Mutations in a minibinder against an NTF2 fold protein

The target was an NTF2 fold domain-containing protein from Acidobacteriota.

Target sequence: MRVRVFRSAILLLAAAAVCQSAASYKPTSGFVPDSKTAVAVAEAVLIPVYGKEHIESERPFTATLKRDVWTIEGTLYCLDTKGAKIADCDGGVAVVKISKSDGRVLYMLHGQ

Starting binder sequence: NEEEEEEKRMLITLLKALYSVIQINIQNGQIKLAKAYFETFEEIFEEFQSLVEDNEEDEEIEEYFAEQAFLLKLLIRAAQ

Predicted complex (target, then binder):
């Protein structure tokens, strides 16, 4: 009887060890320490799907921190040719929620 | 070099965020979105690799995200 099961168990243990060593990097102030970082991350995850010009049109993005969760929301603008807001515009803005401590995106929605 | 260290920290944060977005989209069956985000993940990872210095911390972080890229690629392929 060969030790094939033994070799498989060793390979699984090695994979687990590698994953654990990478998890040791933890910035003291969290991965998203301030609102500037939170906005930068939110824009970066939105742009590949919704397009750079679309996301930039929703600036400024407002980041609010509550219990280790950043909530980042865009601004809805509907402007005429003179730059005045149009009250009857349809659309939503991007909303992203990000963990301050570990940098994970917890929630992402765009109303359009 | 302070600018490069700040850039590395931002890239690491972006990689963590993108990983979570890709994983969520795979779990929700949004494979086209997951693939689009994975392309961005790979671009950000290549940029991080261009800043990796010959030190243990940078190389451990690089290895970690290289493994995450490999796992994501497998998960996307399996979900297709």
């Amino acid at each position: 009887m060969r030790v094939r099961v033994f070799r498989s168990a060793i390979l699984l243990l090695a994979a687990a060890a590698v994953c654990q060593s990478a998890a040791s990097y933890k910035p003291t102030s969290g991965f998203v320490p301030d609102s500037k970082t939170a906005v930068a991350v939110a824009e970066a995850v939105l742009i590949p799907v919704y397009g750079k010009e679309h996301i930039e049109s929703e600036r400024p993005f407002t980041a609010t921190l509550k219990r280790d969760v950043w909530t980042i929301e865009g601004t809805l603008y509907c402007l005429d040719t003179k730059g005045a807001k149009i009250a009857d515009c349809d659309g939503g803005v991007a909303v992203v929620k990000i963990s301050k401590s570990d940098g994970r995106v917890l929630y992402m929605l765009h109303g359009q | 070099n302070e600018e490069e260290e700040e850039e590395k920290r931002m890239l690491i944060t972006l990689l963590k965020a993108l990983y979570s977005v890709i994983q969520i989209n795979i779990q929700n069956g949004q494979i086209k979105l997951a693939k689009a985000y994975f392309e961005t993940f790979e671009e950000i990872f290549e940029e991080f690799q261009s800043l990796v210095e010959d030190n243990e911390e940078d190389e451990e972080i690089e290895e970690y995200f290289a493994e995450q890229a490999f796992l994501l690629k497998l998960l996307i392929r399996a979900a297709q």

All structures and effects on binding below are computed predictions, plausible estimates at best, and none was measured.

1. Swapped into the starting design, which was the first reference, E57S/E67Q did not alter predicted binding. Both mutations lay in binder helix 3. Glu57 had only grazed target Tyr25, and the shorter serine found no lasting partner. Binder Glu67 had rested against target Val18, whereas glutamine just brushed target Ser21. Neither negative charge appeared important, and the reference was kept.

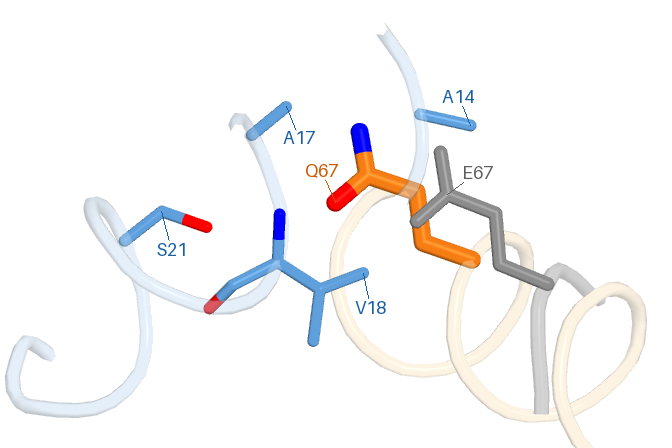
E67Q, with the old side chain in gray, the new one in orange, and target Ala14, Ala17, Val18 and Ser21 in blue. Dashes in these pictures mark polar contacts in a single prediction; the discussion ignores those that don't recur across predictions.

2. T13K/I61T was a large loss for predicted binding. In binder helix 1, Thr13 had lain against target Phe31 and hydrogen-bonded to its backbone, while Ile61 in helix 3 had contacted target Tyr25. The mutant could not be placed reliably on the target. A long, charged lysine may have crowded the first site, or threonine may have offered too little nonpolar surface at the second. Both mutations were discarded.

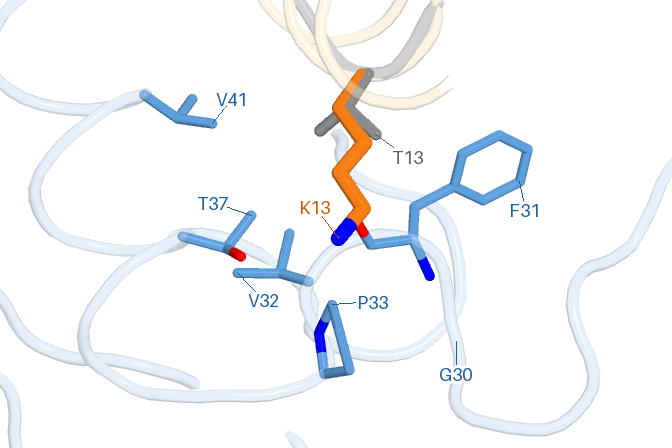
T13K, laid onto the reference pose, near target Phe31, Val32, Pro33, Thr37 and Val41.

3. L33Q/Y64F in the binder was expected to lower affinity. Leu33 in binder helix 2 had touched target Val49, and Tyr64 in helix 3 had touched target Ala22. The pair made the first site polar and removed a hydroxyl from the second. With no dependable model of the new complex, the loss could not be assigned to either change. The reference stood.

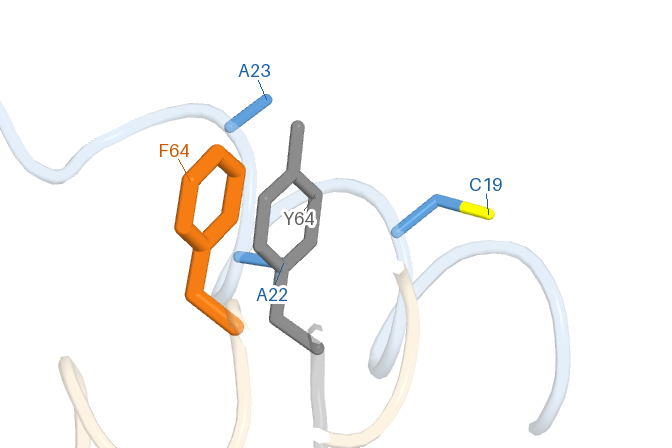
Y64F beside target Cys19, Ala22 and Ala23.

4. Had the binder taken on K16N/Y64F, the predicted result would have been a loss of binding. Lys16 in binder helix 1 had leaned on target Phe31, and asparagine shortened the side chain and removed its charge. Binder Tyr64, next to target Ala22, again lost its hydroxyl. This design's placement was also uncertain, and sharing Y64F with design 3 did not establish that mutation as the cause. The pair was dropped.

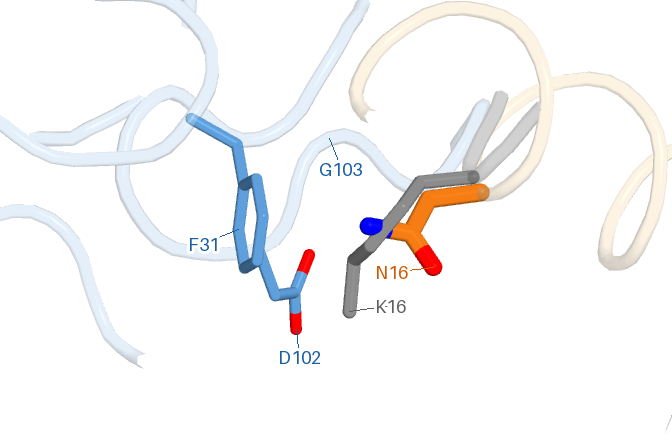
K16N near target Phe31, Asp102 and Gly103.

5. Introduced into the reference, S20N greatly boosted predicted binding. Ser20 in binder helix 1 had contacted target Arg104 and hydrogen-bonded to the backbone of target Val105. Asparagine kept the Arg104 contact but not that bond. Elsewhere, binder Thr13 now met target Thr37 and binder Lys16 met target Asp102, although binder Glu6 came close to the like charge of target Asp34. The longer amide, able to both donate and accept hydrogen bonds, may have suited this target loop and seated the helix better, but its own contacts did not explain so large a gain. This design became the reference.

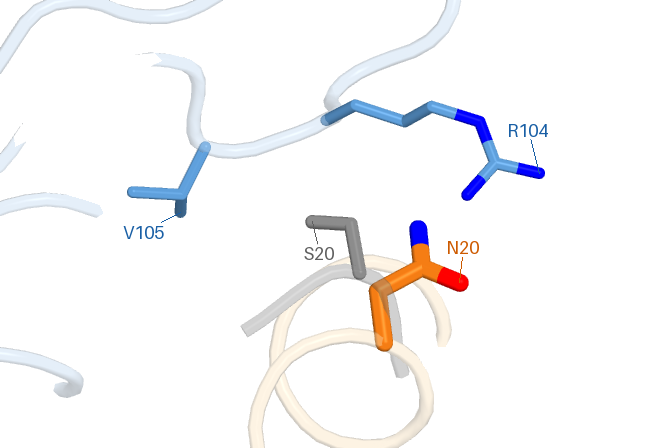
S20N beside target Arg104 and Val105.

6. M10I/T13G was a gain for modelled binding. In binder helix 1, Met10 had spanned target Lys36, Thr37 and Ala40, and isoleucine kept the first two. Binder Thr13 had touched target Phe31 and Thr37 and bonded to the Phe31 backbone, whereas glycine only skimmed these residues and target Val41. The binder shifted, so that its Glu6 formed a salt bridge with target Lys36 and escaped target Asp34, its Ala17 met target Val41, and its Asn20 bonded to the backbone of target Asp102. Binder Ile12 lost target Tyr25, and binder Tyr64 lost target Ala22. Removing a side chain may have let the helix settle more favorably, but neither mutation was tested alone. Both joined S20N in the reference.

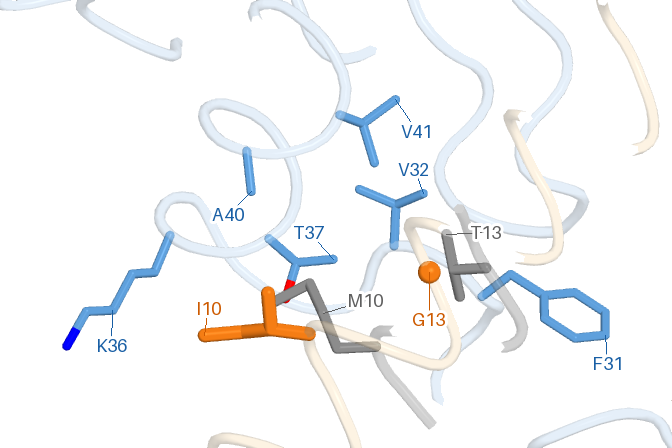
M10I/T13G among target Phe31, Lys36, Thr37, Ala40 and Val41.

7. I12M/L14V in binder helix 1 was expected to leave affinity intact. Ile12 had contacted target Phe31, and the longer methionine also reached target Tyr25 and Pro27. Valine held the same target residues as Leu14, namely Ala40 and Val41. In binder helix 3, Glu60 gained target Tyr25 and Tyr64 regained target Ala22. The broader contact brought no evident advantage, and the reference was unchanged.

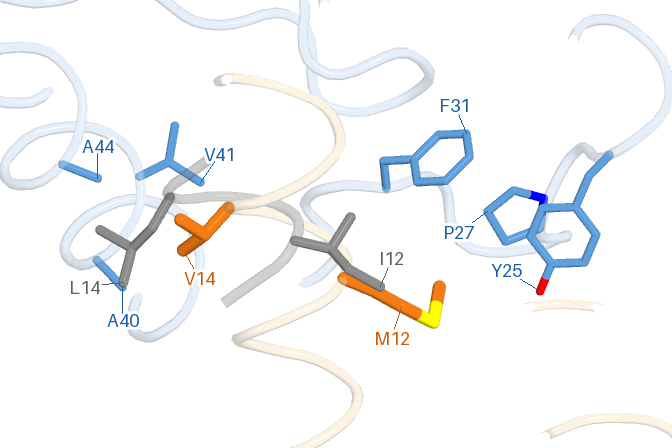
I12M/L14V with target Tyr25, Pro27, Phe31, Ala40 and Val41.

8. Had the binder acquired K16Y/I61R, the computed result would have been a severe loss of binding. Binder Tyr16 still contacted target Phe31 and binder Arg61 still contacted target Tyr25, but the pose moved. Binder Asn20 lost both its bond to the backbone of target Gly103 and its contact with target Arg104. A bulky ring at position 16 or a charge at position 61 may have displaced the binder from that loop. Both large losses so far had replaced Ile61 with a polar residue, though always alongside another mutation. The pair was rejected.

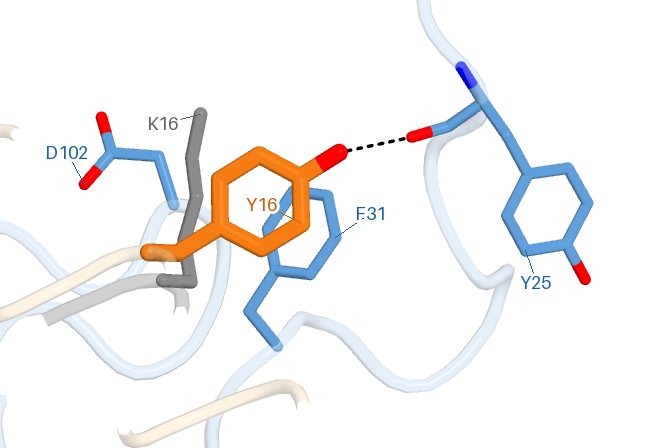
K16Y near target Tyr25, Phe31 and Asp102.

9. Placed in the reference, E6Y/R9M made no difference to predicted binding. Near the start of binder helix 1, Tyr6 replaced the salt bridge to target Lys36 with a hydrogen bond to target Asp34 and contact with both residues. Binder Arg9 had made only glancing contact with target Asp34 and Thr37, while methionine settled on target Pro33. Binder Tyr64 also recovered target Ala22. These gains may have offset the lost ion pair, and neither mutation was carried forward.

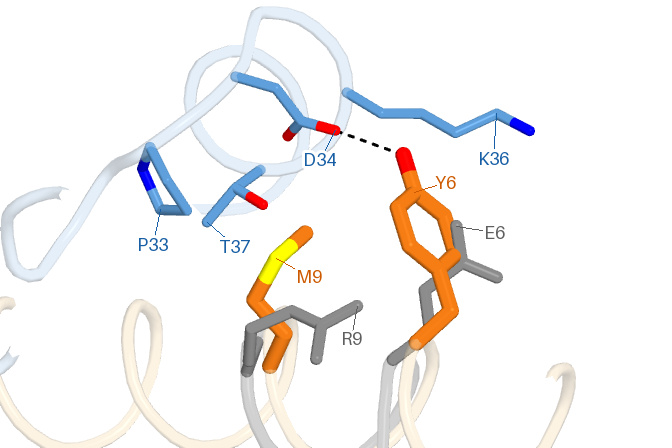
E6Y/R9M beside target Pro33, Asp34, Lys36 and Thr37.

10. R9Y/L14I was predicted to be binding-neutral. Tyrosine at binder position 9 stayed as peripheral as arginine, just reaching target Thr37. Binder Ile14 added target Ala44 to the leucine's contacts with Ala40 and Val41. Binder Glu6 sat more closely against target Lys36 and binder Tyr37 gained target Val49, but binder Ala17 lost target Val41 and binder Leu33 lost target Pro48. Contact seemed merely redistributed along the target helix, and the reference was retained.

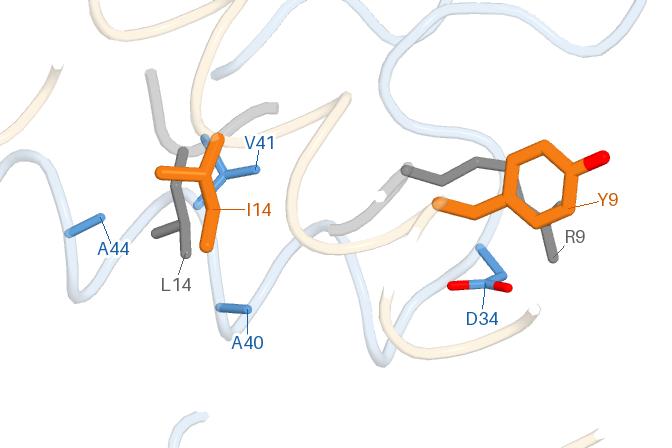
R9Y/L14I with target Asp34, Ala40, Val41 and Ala44.

11. L14M/L33Q in the binder was expected to preserve affinity. Binder Met14 kept target Ala40 and Val41 and extended to Ala44. Binder Leu33 had covered target Pro48 and Val49, a nonpolar patch that glutamine scarcely engaged. Binder Glu6 added contact with target Lys36, while binder Ala17 lost target Val41. L33Q had been part of a loss in design 3, so either Met14 compensated or the improved reference was perhaps more forgiving. Neither mutation was kept.

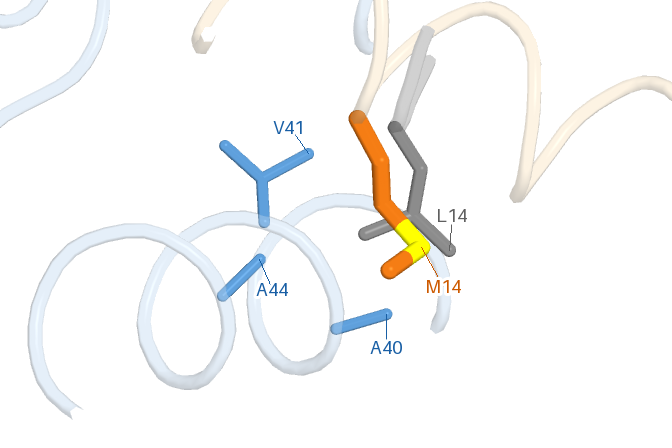
L14M beside target Ala40, Val41 and Ala44.

12. Had the binder taken on K16N/L33M, no change in binding would have been expected. Binder Asn16 kept the lysine's contact with target Phe31 and bonded to the backbone of target Asp102, while binder Asn20 lost its bonds to target Asp102 and Gly103. One amide may have partly stood in for the other at this loop. Binder Met33 covered target Pro48 and Val49 as leucine had. The reference stood.

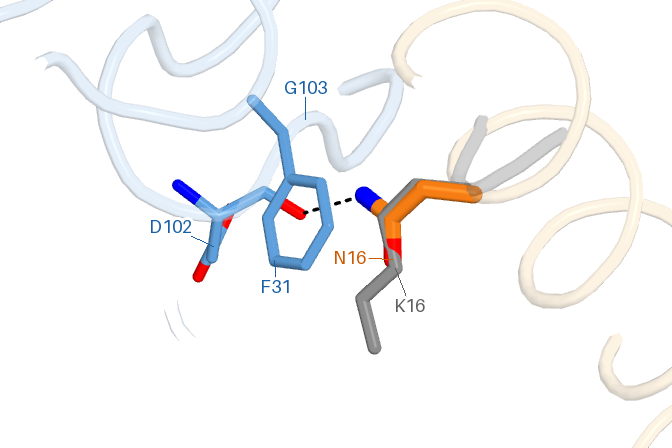
K16N with target Phe31, Asp102 and Gly103.

13. Swapped into the reference, R9Q did not alter computed binding. In place of the arginine's faint contacts with target Asp34 and Thr37, binder Gln9 lay against target Pro33 and bonded to the backbone of target Phe31. A hydrogen bond at the interface rim competes with water, which may explain the lack of benefit. Arg9 was retained.

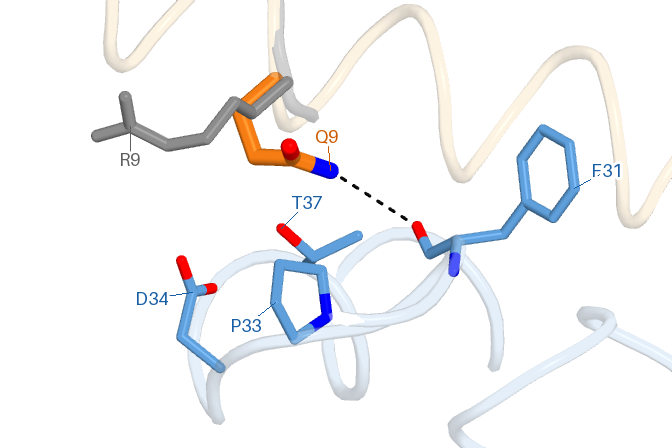
R9Q among target Phe31, Pro33, Asp34 and Thr37.

14. Y64F alone was neutral for predicted binding. Binder Tyr64 had contacted target Tyr25 and Phe31, and phenylalanine held both while adding target Ala22. Binder Lys16 also gained a bond to the backbone of target Asp102. The ring appeared sufficient without its hydroxyl in this pose, although that did not settle its role in designs 3 and 4, built on the starting binder. Tyr64 stayed.

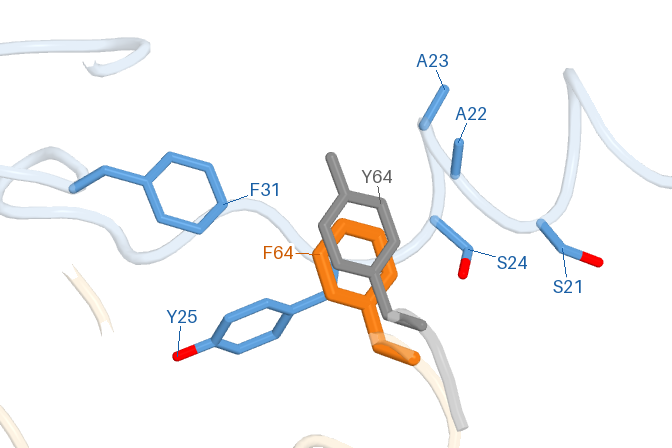
Y64F near target Ala22, Tyr25 and Phe31.

15. I10L in the binder was expected to leave affinity unchanged. Leucine kept the isoleucine's contact with target Lys36 but exchanged target Thr37 for Ala40, and binder Tyr64 again reached target Ala22. This stretch of target helix seemed to accept either branching pattern in an aliphatic side chain. The reference kept Ile10.

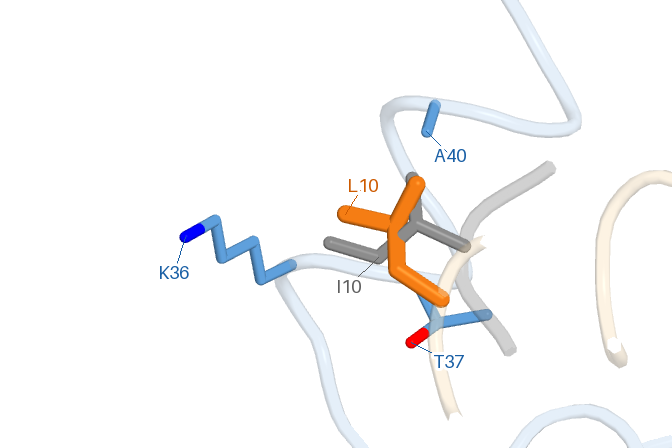
I10L beside target Lys36, Thr37 and Ala40.

16. Had the binder carried I12L, modelled binding would have stayed about the same. Binder Leu12 preserved the isoleucine's contact with target Phe31 and added target Tyr25. As with methionine in design 7, reaching the second ring gave no clear return, suggesting that nonpolar contact with Phe31 was enough here. The mutation was not adopted.

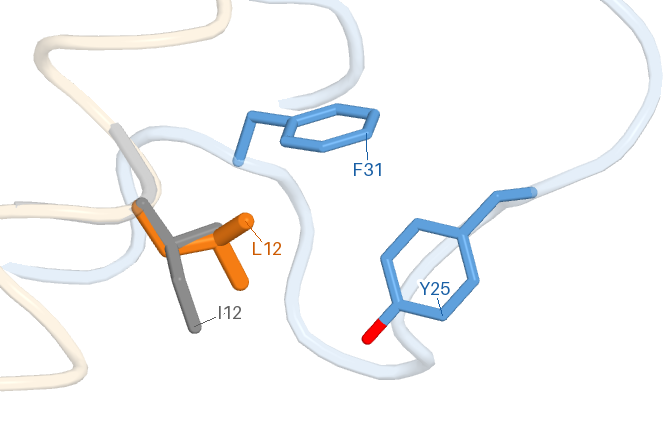
I12L near target Tyr25 and Phe31, with the old binder laid onto the new pose.

17. Introduced into the reference, E67W left predicted binding as it was. Glu67 in binder helix 3 had hardly reached target Ala22, whereas the large indole rested on target Val18. Together with the glutamine in design 1, this suggested a position that contributed little whether charged, polar or aromatic. Glu67 remained.

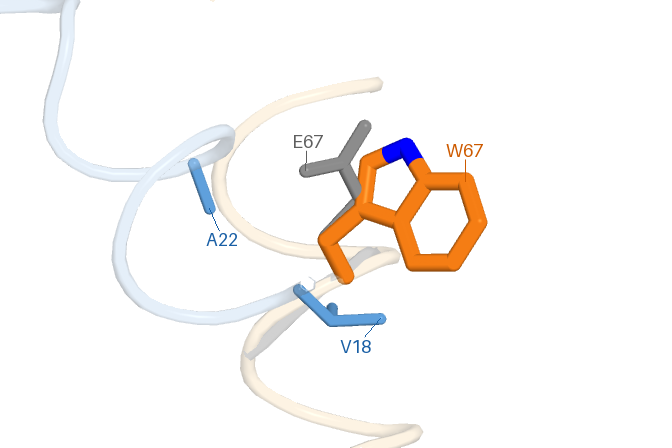
E67W near target Val18 and Ala22, with the old binder laid onto the new pose.

18. L14V alone was computed to be binding-neutral. The smaller valine still touched target Ala40 and Val41, as binder Leu14 had. Isoleucine and methionine had also been tolerated in paired mutations, so the site appeared to accommodate nonpolar side chains of several sizes. The reference was unchanged.

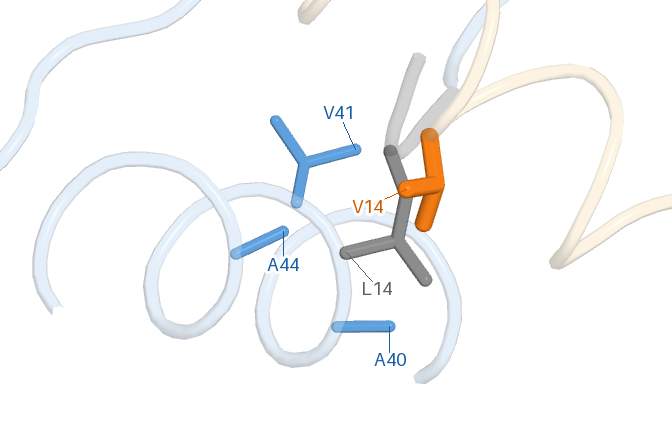
L14V beside target Ala40, Val41 and Ala44.

19. E60G/Y64W in binder helix 3 was expected to leave affinity intact. Glu60 had only brushed target Ser24, and glycine made no persistent contact. Binder Trp64 kept target Tyr25, gave up Phe31, and gained Ala22 and a hydrogen bond to the Ser21 backbone. Binder Lys16 also bonded to the backbone of target Asp102. The larger ring apparently traded contacts of similar worth, and neither mutation was kept.

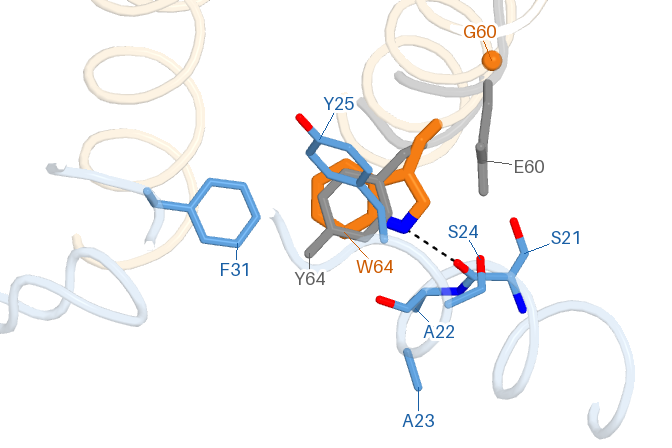
E60G/Y64W with target Ser21, Ala22, Ser24, Tyr25 and Phe31.

The best design overall was design 6, which carried M10I/T13G/S20N. It was predicted to bind far better than the starting binder, and its interface was modelled with confidence.

Final binder sequence: NEEEEEEKRILIGLLKALYNVIQINIQNGQIKLAKAYFETFEEIFEEFQSLVEDNEEDEEIEEYFAEQAFLLKLLIRAAQ

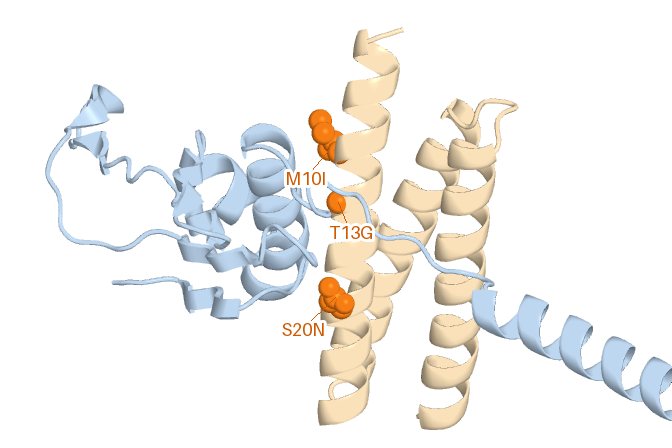
The whole final complex, with the target in pale blue, the binder in pale orange and the side chains that differ from the start as orange spheres.

The predictions favored an interface carried mainly by binder helix 1. The clearest preference was for asparagine at position 20, which in the final design bonded to the backbone of target Asp102 and Gly103 and lay against Arg104. Glycine at binder position 13 was favored together with isoleucine at 10. Aliphatic side chains suited binder positions 10 and 14, facing the target helix from Lys36 to Val41, and position 12, facing target Phe31, with little preference among the shapes tried in the final background. Binder Ala17, Val21 and Tyr37 continued the contact over target Val41, Val45, Pro48 and Val105, but were never varied.

Around this core, the favored design placed binder Ile61 on target Tyr25, with an aromatic ring at binder position 64 beside it. Leucine or methionine at binder position 33 maintained contact with target Pro48 and Val49. The predictions argued against T13K/I61T and K16Y/I61R, and so for caution with a long charged residue at binder position 13, a bulky ring at 16 or a polar residue at 61, although none was isolated. L33Q/Y64F and K16N/Y64F were also unfavorable in the starting binder, though each mutation was tolerated later. New contacts at binder positions 6, 9 and 67 brought no predicted gain.